Designing a minibinder for a Desulfococcus fibronectin type III domain-containing protein

The binder covers a surface made mostly of loops on its target, a fibronectin type III domain-containing protein from Desulfococcus. The site combines a proline-rich stretch, a hydrophobic valine and phenylalanine pair, and several charged side chains. All structures and binding effects described here are computed, and none has been measured.

Target sequence: MKGSRRWIGLLFTAWVLTAGCGVKAPPVPPSRLPPAAVTDLTGAVAGDVLELTWGIPAVGDDAGEADGFAVYRAKTPVEEAECRDCPLIFHRIAQVSITPSLRQNGRMTFSDPLENGYRYHYKLRSYDVFGAAGDDSNTFTVDY

Starting binder, 63 residues with three helices: PPWEYWLMNLDSEQRRRIIDYLERRLERRRQRRRNDDDDDDDYYDDELYERMLRYLRYLMENQ

This is the structural model for those sequences.
Amino acid sequence: MKGSRRWIGLLFTAWVLTAGCGVKAPPVPPSRLPPAAVTDLTGAVAGDVLELTWGIPAVGDDAGEADGFAVYRAKTPVEEAECRDCPLIFHRIAQVSITPSLRQNGRMTFSDPLENGYRYHYKLRSYDVFGAAGDDSNTFTVDY
Amino acid sequence: PPWEYWLMNLDSEQRRRIIDYLERRLERRRQRRRNDDDDDDDYYDDELYERMLRYLRYLMENQ
Repeated sequence: MKGSRRWIGLLFTAWVLTAGCGVKAPPVPPSRLPPAAVTDLTGAVAGDVLELTWGIPAVGDDAGEADGFAVYRAKTPVEEAECRDCPLIFHRIAQVSITPSLRQNGRMTFSDPLENGYRYHYKLRSYDVFGAAGDDSNTFTVDY
Repeated sequence: PPWEYWLMNLDSEQRRRIIDYLERRLERRRQRRRNDDDDDDDYYDDELYERMLRYLRYLMENQ
């Protein structure tokens, strides 16, 4: 029975290795380009809420179709905001999907509550339906 | 194919988003092909996308 036990162990080990492959990114179809970067990120404050707005980047020969946007924020106390050697620490705070009605002429919006005494920095990354991300947007900055 | 396993592990919302994307991409390529004589790399991408779309529709109907 020596050979059958080793064979069973080899089959079990092979099965475990293939089970681990399921955590990788999906296969990318040929001829796919990432979405273009947002270039027109802007915002307006109403009360204690920031309303960010931006346009959906165009699809073209050099850019794929966006499915949504990741919103990144860095938040620094105003009294520390002039430290030029201090790096900004961005966190992804939201993911905003494009709805079908917005694809025609839509502008995206995102609302973020603000705390007094902070400088806020925002940037976006566009992503396609498979999760491939484009470059960072322009940065929008506001003191509140 | 590896993309079949990937699609099987998605939820219905993500599958619907991919279906909508593939339908729009295939329609844009079909319109471009009508206006141009070009045939090569776009044809092979179209075949793959059509297979993926057919499989996604099957998954959505049998969930």

Each mutant is made from the best design so far and compared with it, and only improvements are carried forward.

1. In what direction, if any, would Y21N move binding? Prediction: Downward. Tyr21, in the binder's second helix, lies against target Glu65, Val129 and Phe130. With asparagine the binder has no reliable placement, perhaps because a small amide cannot cover the hydrophobic pair as a ring does.

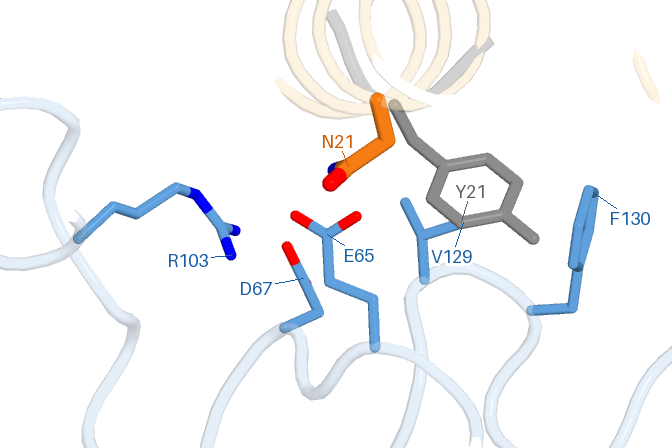
Y21N, with the old side chain gray, the new one orange, and target residues including Glu65, Val129 and Phe130 blue. In every panel, a dashed line is a polar contact in that particular model; only those that persist from model to model count as bonds in the text.

2. Is the R32E mutant a better binder than the best design so far? Prediction: No, it is a poorer one. Binder Arg32, in the second helix, just grazes target Asp61. Glutamate puts a negative charge near that acid, and repulsion may be why the mutant's position becomes uncertain.

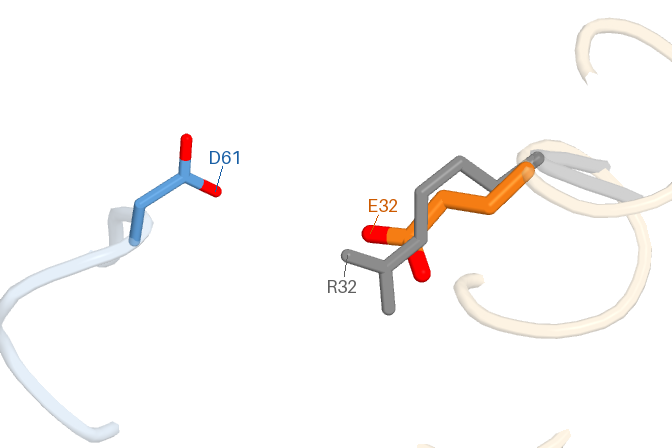
R32E on the binder, with target Asp61.

3. Would Y5E make binding worse or better? Prediction: Better. Neither tyrosine nor glutamate at this first-helix position keeps a lasting contact with the target, so the contacts do not explain the gain. Y5E is carried forward.

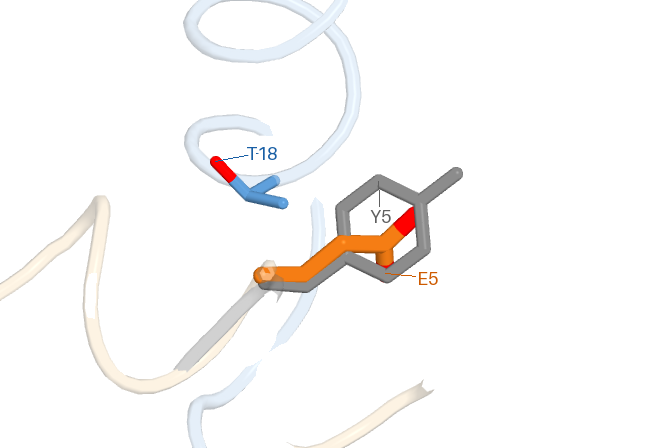
Y5E, with target Thr18.

4. Which way, if at all, would W6Y shift binding? Prediction: Downward. Trp6, in the binder's first helix, rests on target Pro26 and Phe130. The tyrosine mutant cannot be placed with confidence, which suggests that a single ring covers these nonpolar residues less well than the larger indole.

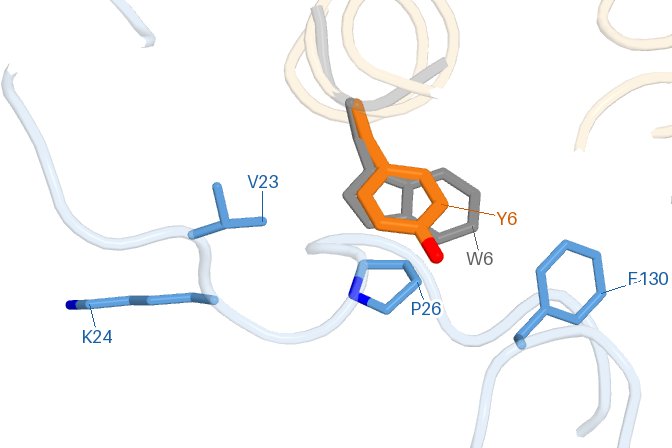
W6Y, with target Val23, Lys24, Pro26 and Phe130.

5. Does R25F give a better binder than the best design so far? Prediction: Yes, a far better one. Arg25, in the binder's second helix, only brushes target Ser31, and phenylalanine forms no persistent contact in this mutant. Removing a charge from an arginine-rich helix might help, but the contacts offer no explanation. R25F is kept alongside Y5E.

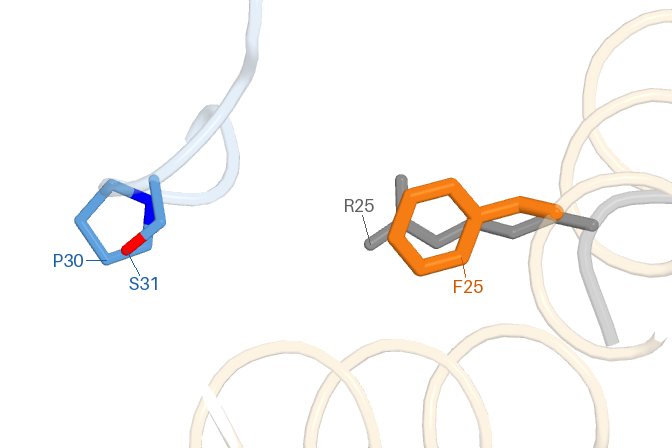
R25F, with target Pro30 and Ser31.

6. Would Y21H weaken binding or strengthen it? Prediction: Neither; it stays about the same. Binder Tyr21 touches target Glu65, Val129 and Phe130. Histidine keeps Val129 and hydrogen-bonds to Glu65 but gives up Phe130, while binder Trp3 leaves target Pro27. A polar ring apparently substitutes here where asparagine does not. Tyr21 stays.

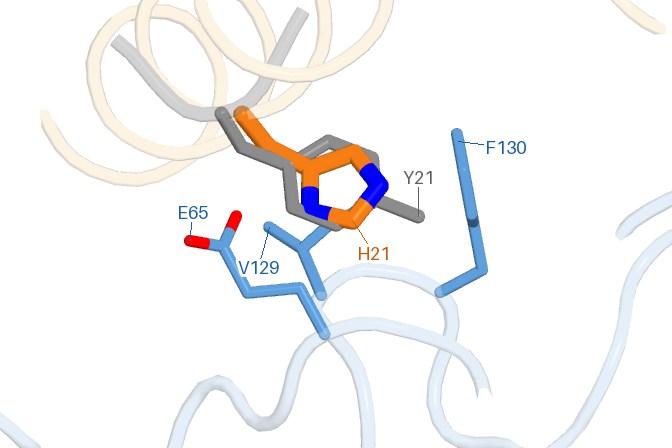
Y21H, with target Glu65, Val129 and Phe130.

7. In what direction would R17K+R28M move binding? Prediction: Sharply downward. In the binder's second helix, Arg17 forms a salt bridge with target Asp67 and hydrogen-bonds to the backbone of Asp67 and Ile98, while binder Arg28 leans on target Val59. The mutant has no dependable pose. Lysine keeps the charge but may not reproduce arginine's spread of hydrogen bonds, though neither mutation can be blamed alone.

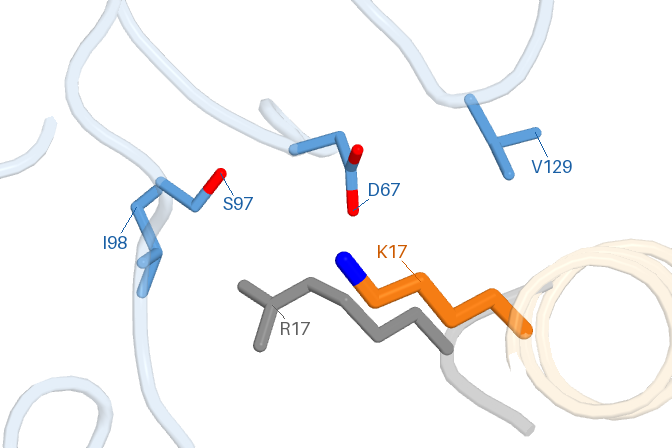
R17K, with target Asp67, Ser97, Ile98 and Val129.

8. Is the Y44V mutant an improvement in binding? Prediction: No, it is far poorer. Neither residue at this third-helix position touches the target consistently, yet the binder shifts. Its Trp3 loses target Pro27, and its Arg17 loses the hydrogen bond to target Ile98 and moves away from target Arg103. The effect seems indirect, possibly reflecting valine's poor fit in helices.

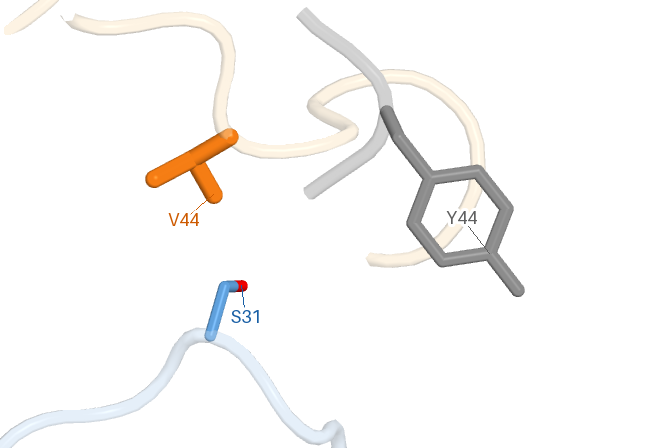
Y44V, with target Ser31.

9. Would R24Y make binding worse or better? Prediction: Much worse. Arg24, in the binder's second helix, forms a salt bridge with target Glu65 and lies against both Glu65 and the like-charged target Arg103. Tyrosine cannot supply the salt bridge, which may be why no convincing complex emerges.

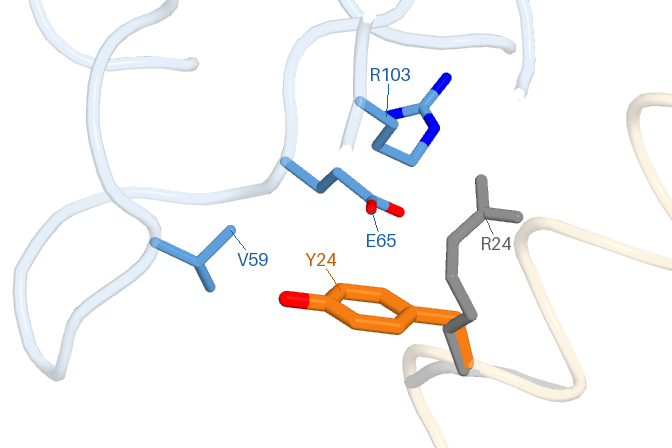
R24Y, with target Val59, Glu65 and Arg103.

10. Which way, if any, would D42I take binding? Prediction: Steeply downward. Asp42, in the binder's third helix, has no stable target contact. Isoleucine meets target Ala133, but with the binder in a different pose. A new hydrophobic side chain may favor another arrangement, so a gained contact need not be a benefit.

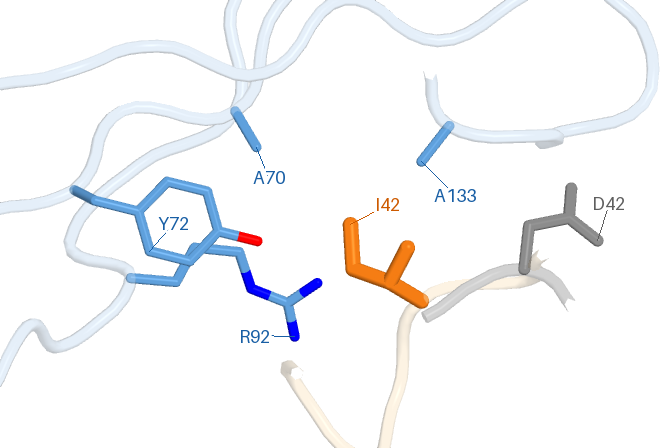
D42I, with target Ala70, Tyr72, Arg92 and Ala133.

11. Does the R32Y+D45Y mutant bind better than the best design so far? Prediction: No, far more poorly. Binder Arg32 by now forms a salt bridge with target Asp61, and Asp45, in the third helix, touches and hydrogen-bonds to target Ser31. With both tyrosines, the binder's position is unresolved. Losing the salt bridge is a plausible cause, but the two effects are not separated.

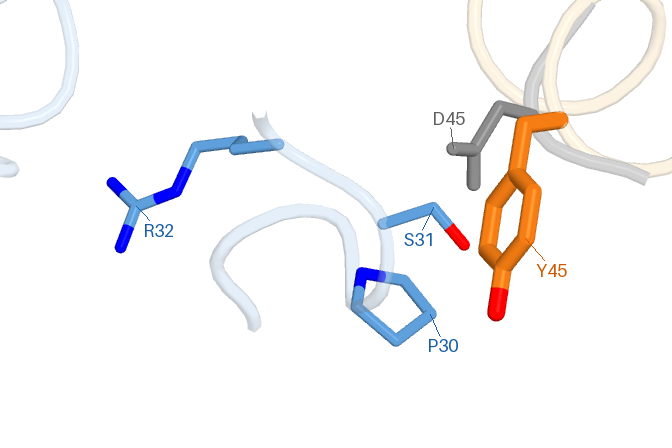
D45Y, with target Pro30, Ser31 and Arg32.

12. Would R24S hurt binding or help it? Prediction: It would hurt greatly. Serine has neither the reach nor the charge that binder Arg24 offers target Glu65, and no reliable pose results. Since a small residue fails as tyrosine does, crowding alone is an unlikely explanation.

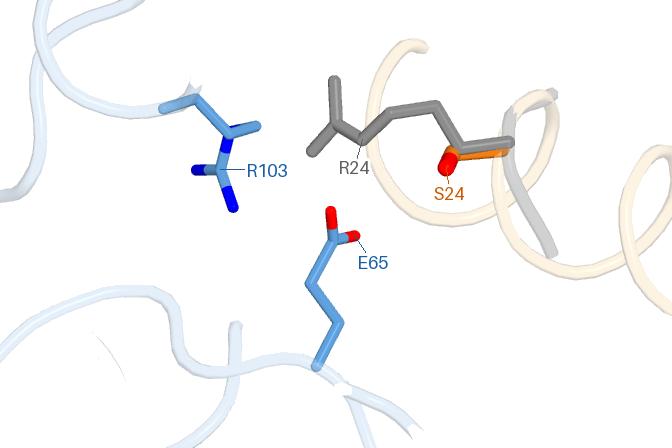
R24S, with target Glu65 and Arg103.

13. In what direction would L48Y move binding? Prediction: Far downward. Leu48, in the binder's third helix, sits against target Pro29, whereas tyrosine only skims target Val28. The binder shifts, bringing its Tyr21 and Tyr49 onto target Pro30 and its Tyr44 onto Val28. Meanwhile its Arg17 loses the hydrogen bond to target Ile98, and its Arg24 no longer nestles against target Glu65. The larger ring seems to displace more useful contacts than it creates.

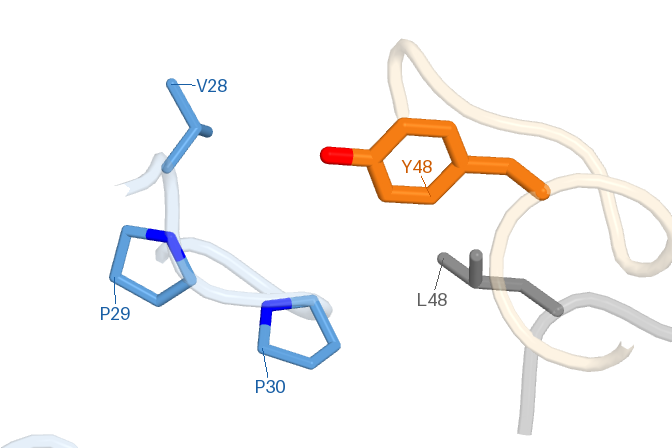
L48Y, with target Val28, Pro29 and Pro30.

14. Is the R24D mutant a better binder? Prediction: No, it is much poorer. Aspartate replaces binder Arg24's attraction to target Glu65 with likely repulsion, and the pose becomes doubtful. Any attraction to nearby target Arg103 apparently does not compensate.

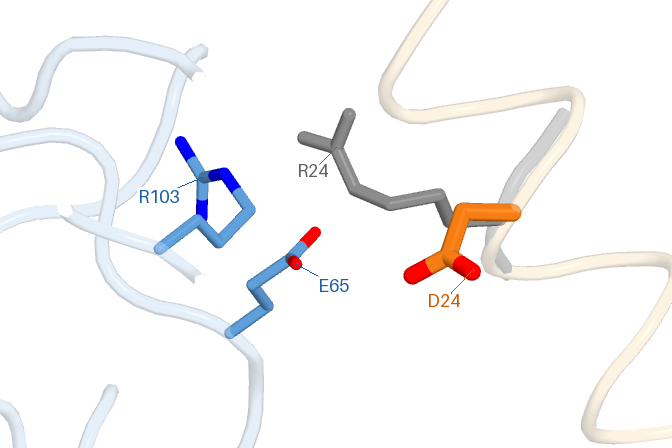
R24D, with target Glu65 and Arg103.

15. Would R17V make binding worse or better? Prediction: Far worse. Valine's short, nonpolar side chain cannot make binder Arg17's salt bridge to target Asp67 or its hydrogen bonds to the target backbone. That loss probably explains why the mutant has no well-defined placement.

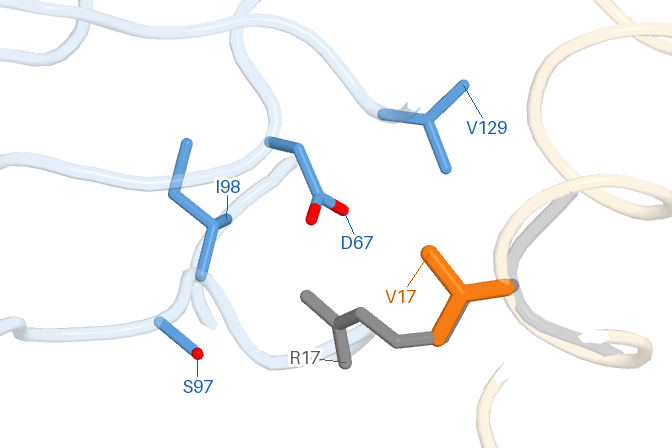
R17V, with target Asp67, Ser97, Ile98 and Val129.

16. Which way would R17Y push binding? Prediction: Strongly downward. Tyrosine offers bulk and a hydroxyl, but the modelled complex is unreliable. Together with the valine result, this suggests that target Asp67 and Ile98 are best served by binder Arg17's combination of positive charge and several hydrogen-bond donors.

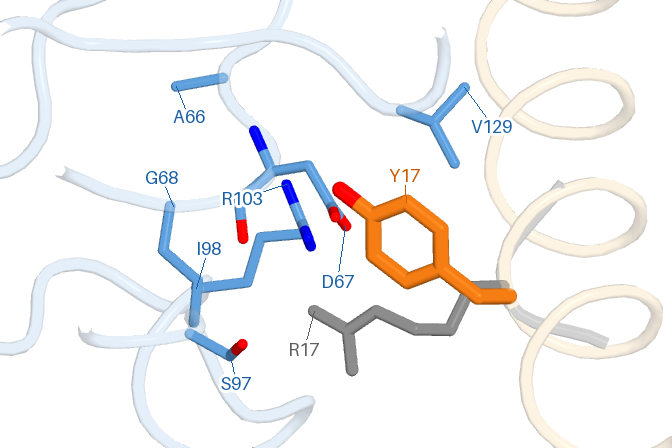
R17Y, with target residues including Asp67, Ile98 and Arg103.

17. Does W6I+Y49M improve on the best design so far? Prediction: No, it binds far more poorly. At binder position 6, isoleucine loses tryptophan's contacts with target Pro26 and Phe130. At position 49 in the third helix, methionine keeps target Pro29 but exchanges Phe130 for Pro30. The binder shifts, and its Trp3 leaves target Pro27. Stripping aromatic cover from Phe130 may be the cost, though each mutation's share is unknown.

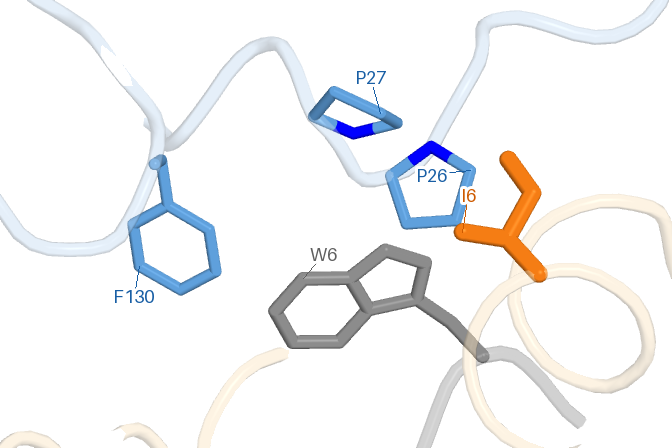
W6I, with target Pro26, Pro27 and Phe130.

18. Would R24N weaken binding or strengthen it? Prediction: It would weaken it greatly. Asparagine can hydrogen-bond, but it is short and neutral, and the mutant finds no trustworthy pose. As with the other replacements of binder Arg24, the likely loss is a long, positive side chain reaching target Glu65.

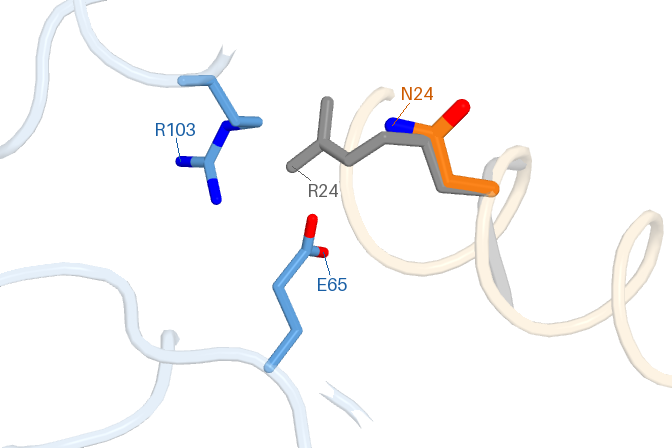
R24N, with target Glu65 and Arg103.

19. In what direction, if any, would D41E+D45Y move binding? Prediction: Upward. In the binder's third helix, Asp41 has no lasting target contact, while Glu41 lightly touches target Arg32. Binder Tyr45 gives up aspartate's hydrogen bond to target Ser31 but lies across Pro30, Ser31 and Arg32. Binder Tyr49 gains a hydrogen bond to the backbone of target Arg32, although binder Trp3 leaves target Pro27 and the two chains' Arg32 residues bring like charges close. Broader coverage of the loop may explain the gain, but neither mutation is tested alone. Both are kept.

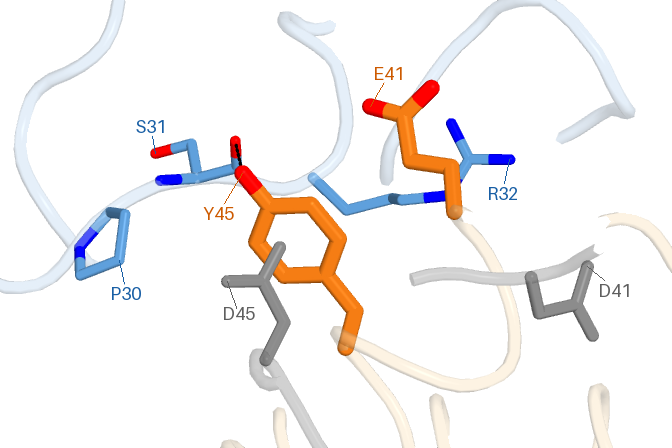
D41E+D45Y, with target Pro30, Ser31 and Arg32.

The best design overall carries Y5E+R25F+D41E+D45Y. It has a confidently modelled interface and is predicted to bind far better than the starting binder.

Final sequence: PPWEEWLMNLDSEQRRRIIDYLERFLERRRQRRRNDDDDDEDYYYDELYERMLRYLRYLMENQ

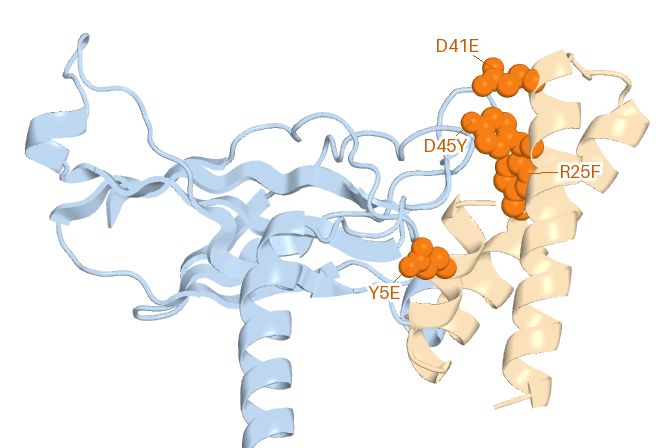
The whole final complex, with the target pale blue, the binder pale orange, and side chains that differ from the start as orange spheres.

What does this target want from a binder? At its acidic residues, the predictions favor arginines on the binder's second helix. Arg17 engages target Asp67 and the backbone of Ile98, Arg24 pairs with target Glu65, and binder Arg32 pairs with target Asp61. In the final model, binder Arg28 also reaches Glu65.

Over the target's prolines, Val129 and Phe130, they favor rings and nonpolar side chains: tryptophan at binder position 6, tyrosine or histidine at 21, leucine at 48 and probably tyrosine at 49. Binder Ile18 and Met52 add cover but are untested. Also favored are binder Glu5 and Phe25, which in the final model touch target Pro26 and Arg32 respectively, and Glu41 together with Tyr45.

The predictions argue against replacing the arginines at binder positions 17, 24 and 32, shrinking Trp6, removing the ring at 21 or putting a bulky ring at 48. They also disfavor isoleucine at 42 and valine at 44, where a mutation can move the whole binder even though the original residue makes no lasting contact at that stage.